The target is a Dabb family protein from Eubacteriales: MMITHVVFFKMKSEALGKTGNENAQELAEKFQKISEKIPGVISTETGHNYNREERFYDMCLNQKFESKEALEKYLVHPLHLKVREFVFQVIDHRIVVDYEFH

The starting binder is a nanobody, numbered sequentially along its chain: QVQLVESGGGLVQAGGSLTLSCVASGRTYSIQIMGWFRQAPGKEREFVAAILRNSGATNYADSVKGRFTISRDDAKNTVYLQMNSLKPEETAVYYCAAIARPRSGLVVNDEFYWGQGTQVTVSS

Computed backbone of the complex, before any changes:
């Protein structure tokens, strides 16, 4: 069973001397870069919400993994943990859905 | 609130072994990931090992694979780092870290916690 891992991010309006939009772009690039290096990641898609009203989330991360075990190894991978340190500094909050597929 | 206290550091000869412990207290049920980092004088803090609470999945820095083992004891809210075949360049302060989810069912950012560190000195 493969896994789809979906995360919606709400960015802080400003962090690390940058706007929420600038940090969202950097975050998307960081996820894309680590996905190329971490085993078991099938695909990584990022999307920036073209609707910019305050009630909307700012960015979506959609990743597919070979298995539940692959996602678990990713979550504790040092490259991913580095990105989570950045996430902690730049996001207001996030929500997550994980589901199985063929 | 999560507090982390490391222990088990000390002086060891090259090739020797040492076991570090990290006891978590407070809202320990919220912990998702625990891990170890280290910082040598004049160097940046670097990743050593991490363990996912629910599944026990682990990852290691390439430099320690095969020599170090991270493990946990759920009953004691403790993670261990077994360090074998230690090298002088592994002299550093070793820090325990935890990533915890917020208590509320509301959507909130994760929280990072760090221990105070324990010194490991590997003599040649």
């Amino acid at each position: 069973m493969m896994i789809t891992h979906v995360v919606f991010f709400k960015m802080k309006s400003e962090a690390l001397g940058k706007t929420g939009n600038e940090n969202a772009q950097e975050l998307a690039e960081k996820f894309q870069k680590i996905s190329e290096k971490i085993p078991g990641v099938i695909s990584t898609e990022t999307g920036h919400n073209y609707n910019r009203e305050e009630r909307f989330y700012d960015m979506c991360l959609n990743q597919k993994f070979e298995s539940k075990e692959a996602l678990e190894k990713y979550l504790v991978h040092p490259l991913h943990l580095k990105v989570r340190e950045f996430v902690f500094q730049v996001i207001d909050h996030r929500i997550v859905v994980d589901y199985e597929f063929h | 609130q999560v507090q982390l206290v490391e222990s088990g550091g000390g002086l060891v000869q090259a090739g020797g072994s040492l076991t570090l412990s990290c006891v978590a207290s407070g809202r320990t049920y919220s912990i998702q990931i625990m891990g170890w980092f280290r910082q040598a004088p004049g160097k940046e803090r670097e990743f050593v090992a991490a363990i996912l609470r629910n599944s026990g999945a682990t990852n290691y820095a390439d430099s320690v694979k095969g020599r170090f083992t991270i493990s946990r004891d759920d009953a004691k809210n403790t993670v261990y780092l077994q360090m074998n075949s230690l090298k002088p360049e592994e002299t550093a302060v070793y820090y325990c870290a935890a990533i915890a989810r917020p208590r509320s069912g509301l959507v909130v950012n994760d929280e990072f916690y760090w221990g105070q560190g324990t010194q490991v000195t590997v003599s040649s």

All structures and effects on binding are computed estimates, and none has been tested by experiment.

The first mutant changes the binder's Ala57 to Thr in CDR2 and Val107 to Glu in CDR3. Ala57 rests against the target's Glu72, while Val107 lies along its strand residues His93, Arg94 and Ile95. This mutant is predicted to bind more tightly. Thr57 hydrogen-bonds to Glu72 and reaches target Lys73, Glu107 keeps only His93, and binder Gln32 gains a hydrogen bond to target Arg84. The new hydroxyl plausibly helps, though either substitution could be responsible. Both enter the parent sequence, the best design so far, on which we build.

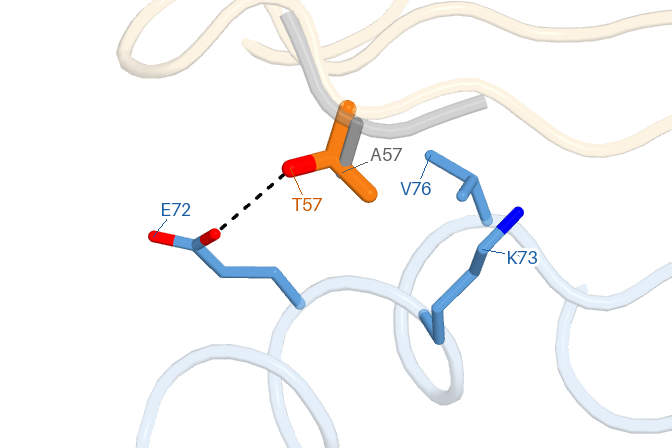
Ala57 to Thr, with the old side chain in gray, the new one in orange, and target Glu72, Lys73 and Val76 in blue. The close-ups each come from a single predicted structure, whose polar contacts are dashed; the text counts only contacts that most of the models share.

Next, in CDR3, we have Asp110 to Asn and Phe112 to Leu. Asp110 forms salt bridges with target Arg84 and Arg94, and Phe112 covers Arg84, Glu85 and Phe88 on a target helix. Predicted binding is weaker, so neither is kept. Asn110 finds no lasting partner, and Leu112 touches only Phe88. Binder Gln32 and Asn109 lose hydrogen bonds, although Ile99 and Val108 pick up contacts. Removing a charge and an aromatic ring together probably loosens this patch.

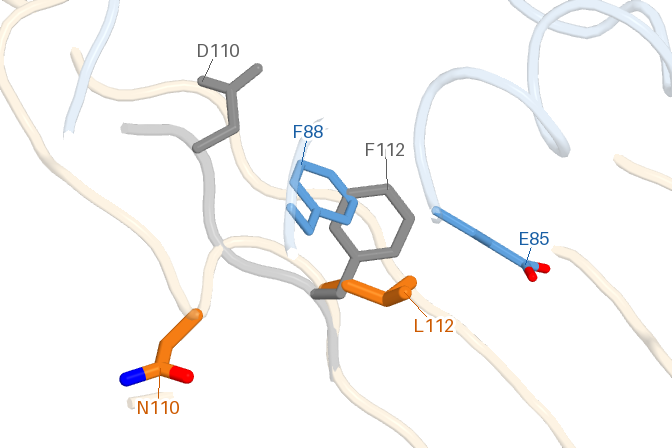
Asp110 to Asn and Phe112 to Leu beside target Glu85 and Phe88, with the old binder laid onto the new pose.

In CDR2, Ala50 to Pro comes with Ile51 to Val. Ala50 sits against target Val76, which Ile51 only grazes. The pair is predicted to bind worse and is dropped. Pro50 touches target Leu81 as well as Val76, and binder Arg45 gains a salt bridge to target Glu85, but binder Leu52 loses target Leu75. Proline lacks a backbone amide hydrogen and may distort the strand leading into the loop, outweighing the added contacts.

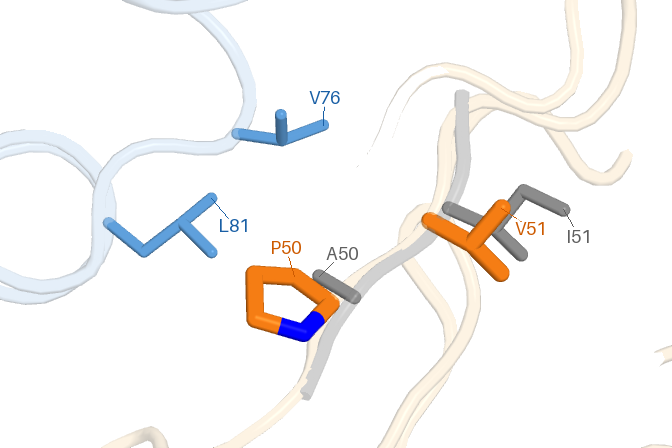
Ala50 to Pro and Ile51 to Val, with target Val76 and Leu81.

Now take Thr57 to Phe with Asn59 to Gln, also in CDR2. Thr57 hydrogen-bonds to target Glu72, while Asn59 bonds to the backbone of target Lys73 and touches Val76 and His77. This mutant is predicted to bind far more weakly, and the parent sequence stands. The modeled complex is too uncertain to read contacts from. One possibility is that the ring, which cannot replace the hydroxyl's bond, is also too bulky here.

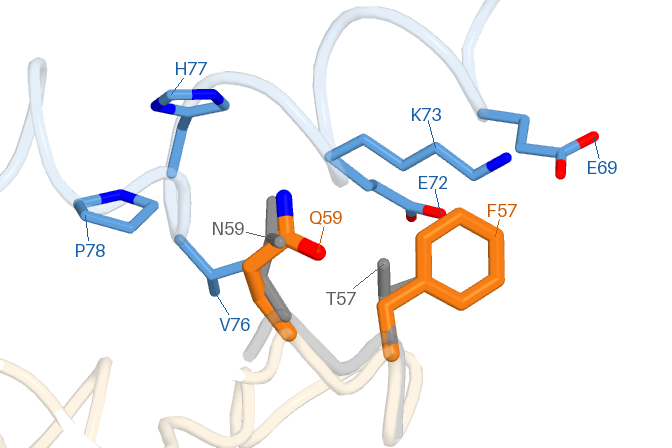
Thr57 to Phe and Asn59 to Gln, with target Glu69, Glu72, Lys73, Val76, His77 and Pro78.

Another mutant combines Ala50 to Trp with Glu107 to Asp. The old residues touch target Val76 and His93, respectively. Predicted binding is much weaker, and both are discarded. Again, no reliable placement of the binder emerges. Tryptophan may overfill a space that suits a methyl group, although the shorter acid could contribute.

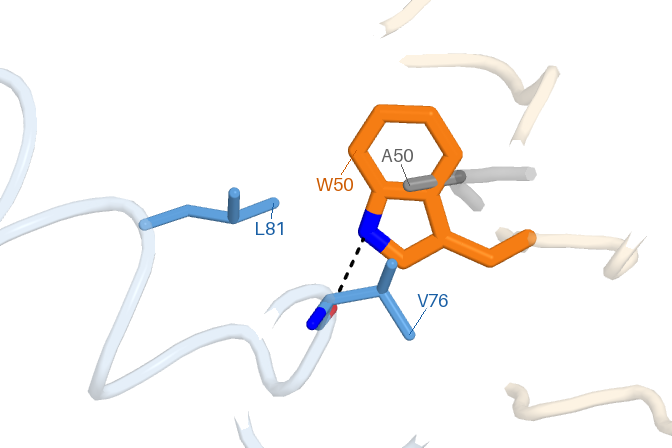
Ala50 to Trp, with target Val76 and Leu81.

Glu111 to Thr is a single substitution in CDR3, at a residue that only brushes target Phe88. The mutant is predicted to bind better, and Thr111 joins the parent sequence. Threonine is just as peripheral, and binder Gln32 loses its hydrogen bond to target Arg84, so the contacts do not explain the gain.

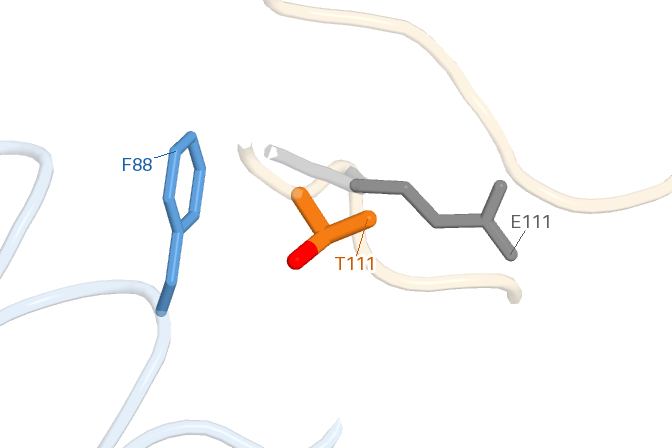
Glu111 to Thr, with target Phe88.

We turn to Gln32 to Glu in CDR1 and Arg53 to Trp in CDR2. Gln32 now scarcely reaches target Arg84 and Arg94, and Arg53 has no consistent contact with the target. Predicted binding is stronger, and both are carried forward. Glu32 forms salt bridges with both arginines, while Trp53 stays unengaged. Binder Asn59 loses its bond to target Lys73 and its contact with His77, and binder Phe112 leaves Arg84. Matching an acid to the arginines is the likeliest benefit, though Glu32 is not tested alone.

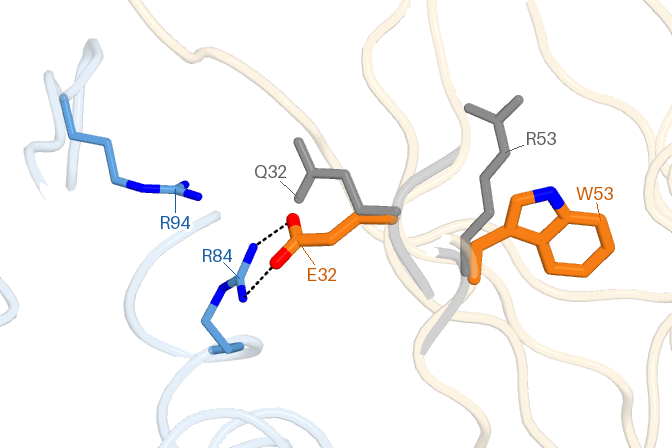
Gln32 to Glu and Arg53 to Trp, with target Arg84 and Arg94.

Next door in CDR1, Ile33 to Val trims a side chain that leans on target Val76. Predicted binding is about the same, so Ile33 stays. Valine still reaches Val76, and binder Asn109 picks up target His93. Isoleucine's extra carbon appears to matter little.

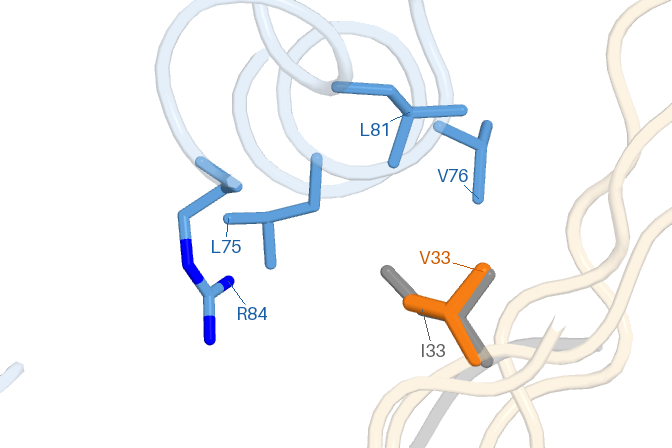
Ile33 to Val, with target Leu75, Val76, Leu81 and Arg84.

Ile51 to Leu and Thr111 to Asp alter residues that only skim target Val76 and Phe88, respectively. The mutant is predicted to bind about as well as the parent sequence, which we retain. Both new residues remain marginal. Elsewhere, binder Ile33 gains target Leu75 and Leu81, binder Asn109 bonds to the backbone of target Asp92, and binder Glu107 stops resting on target His93. These shifts may simply balance out.

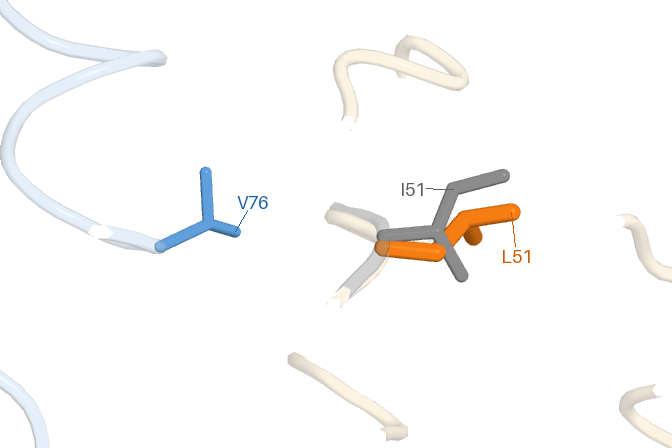
Ile51 to Leu, with target Val76.

Consider Ile33 to Tyr together with Thr58 to Asp. Ile33 contacts target Val76, and Thr58, in CDR2, hydrogen-bonds through its backbone to target Lys73. This combination is predicted to bind far worse and is set aside. Asp58 preserves the backbone bond, but Tyr33 meets target Leu81 in place of Val76. The ring may be too large for isoleucine's niche, though we cannot exclude a cost from the new charge.

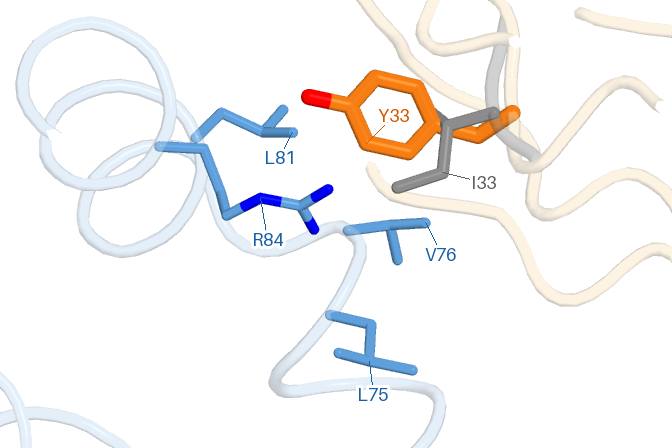
Ile33 to Tyr, with target Leu75, Val76, Leu81 and Arg84.

Ile33 to Val returns, now with Thr57 to Gly. Ile33 touches target Val76, while Thr57 bonds to target Glu72 and lies against Lys73. Predicted binding is far weaker, leaving the parent sequence in place. Val33 keeps its contact, but Gly57 hardly reaches the target, and a restored bond from binder Asn59 to Lys73 does not compensate. Since valine alone is neutral, glycine is the likely cause, presumably by removing the hydroxyl and loosening the loop.

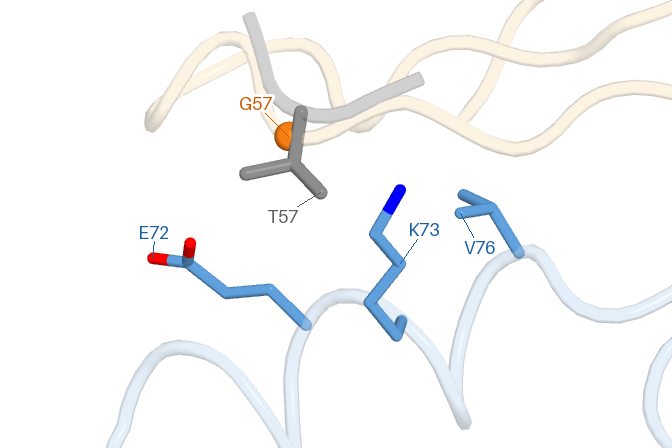
Thr57 to Gly, with target Glu72, Lys73 and Val76.

The next mutant carries Ile51 to Ala and Thr58 to Leu. Ile51 is at the fringe of target Val76, and Thr58 makes its backbone bond to target Lys73. It is predicted to bind more weakly, and we keep neither substitution. Both interactions persist, and binder Asn59 gains a hydrogen bond to the Val76 backbone. The contacts offer no explanation, but perhaps CDR2 loses some internal support.

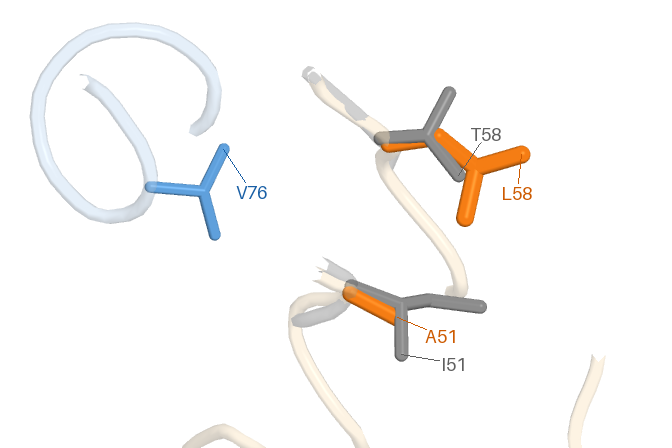
Ile51 to Ala and Thr58 to Leu, with target Val76.

Now Ile33 to Trp is paired with Ile51 to Leu. The first isoleucine sits against target Val76, and the second only grazes it. Here predicted binding is much weaker, and the pair is rejected. Like tyrosine, Trp33 trades Val76 for target Leu81. Leu51 stays peripheral, and binder Glu107 no longer leans on target His93. Because Leu51 is tolerated in an earlier mutant, the bulky ring is the main suspect.

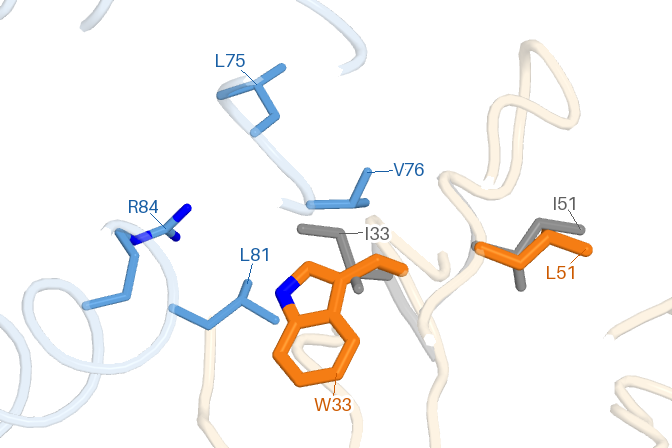
Ile33 to Trp and Ile51 to Leu, with target Leu75, Val76, Leu81 and Arg84.

Asp110 to Gln neutralizes a residue that bridges to target Arg84 and Arg94 and touches Phe88. Predicted binding is essentially unchanged, and Asp110 remains. Gln110 keeps only Phe88, but binder Glu107 now forms a salt bridge with Arg94. With Glu32 also present, other acids probably cover the arginines. The earlier Asn110 mutant lacks both Glu32 and Phe112, which may explain the difference.

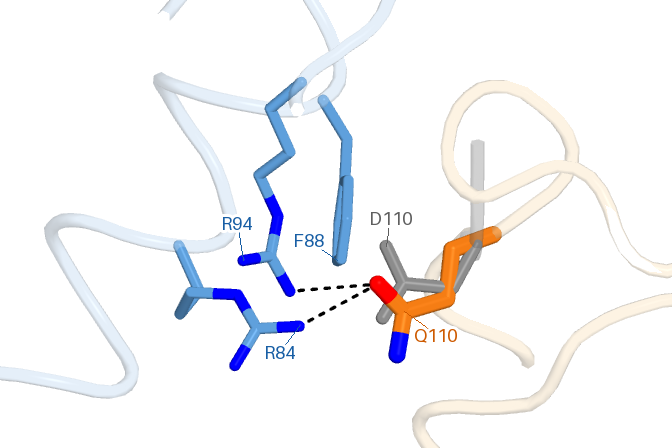
Asp110 to Gln, with target Arg84, Phe88 and Arg94.

Then we have Asn54 to Ser in CDR2 and Val108 to Ile in CDR3. Asn54 has no regular target partner, whereas Val108 lies against target Arg94 and pairs with it backbone to backbone. The mutant is predicted to bind about equally well and is not adopted. Ser54 remains free, and Ile108 exchanges the Arg94 interactions for contact with target His93, suggesting some latitude in how this loop sits.

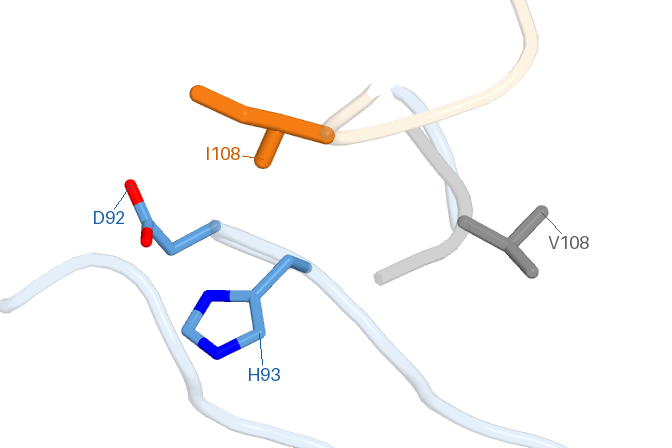
Val108 to Ile beside target Asp92 and His93, with the old binder laid onto the new pose.

Val108 to Ile also appears with Glu107 to Ile. Glu107 touches and hydrogen-bonds to target His93, and Val108 pairs with target Arg94. Predicted binding hardly moves, so the parent sequence is retained. Ile107 touches His93 without the hydrogen bond, while Ile108 keeps the backbone pairing and adds target Val96. Extra nonpolar contact may offset the lost bond.

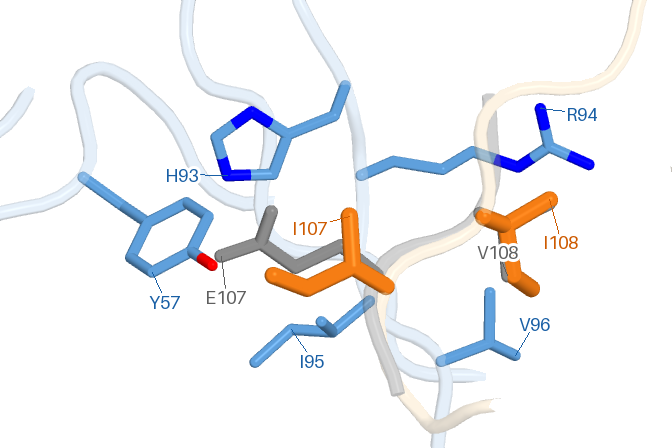
Glu107 to Ile and Val108 to Ile, with target Tyr57, His93, Arg94, Ile95 and Val96.

The best design overall carries Gln32 to Glu, Arg53 to Trp, Ala57 to Thr, Val107 to Glu and Glu111 to Thr. Its interface is modeled with confidence, and it is predicted to bind far more tightly than the starting nanobody.

Its sequence is: QVQLVESGGGLVQAGGSLTLSCVASGRTYSIEIMGWFRQAPGKEREFVAAILWNSGTTNYADSVKGRFTISRDDAKNTVYLQMNSLKPEETAVYYCAAIARPRSGLEVNDTFYWGQGTQVTVSS

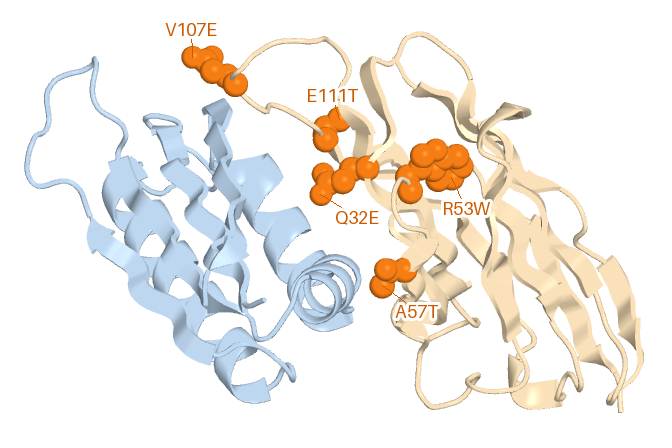
The whole final complex, with the target in pale blue, the binder in pale orange, and side chains that differ from the start as orange spheres.

So what does this target want from a binder? Around its Val76, the predictions favor compact nonpolar side chains: Ile or Val at binder position 33 and Ala at 50. Binder Leu52 and framework Phe47, never varied, extend that patch to target Leu75, Pro78 and Leu81. Target Glu72 appears to suit small hydroxyl donors, supplied by binder Ser55 and Thr57.

Opposite target Arg84 and Arg94, the predictions favor acids, here Glu32 and Asp110, though the latter seems replaceable when other acids are near. Binder Phe112 is probably worth keeping against target Phe88, while binder positions 107 and 108 allow some variety along the strand. Thr is favored over Glu at 111, for no evident reason. The changes to avoid, mostly inferred from paired substitutions, are large rings at 33, 50 or 57, proline at 50, glycine at 57, and losing the charge at 110 together with the ring at 112.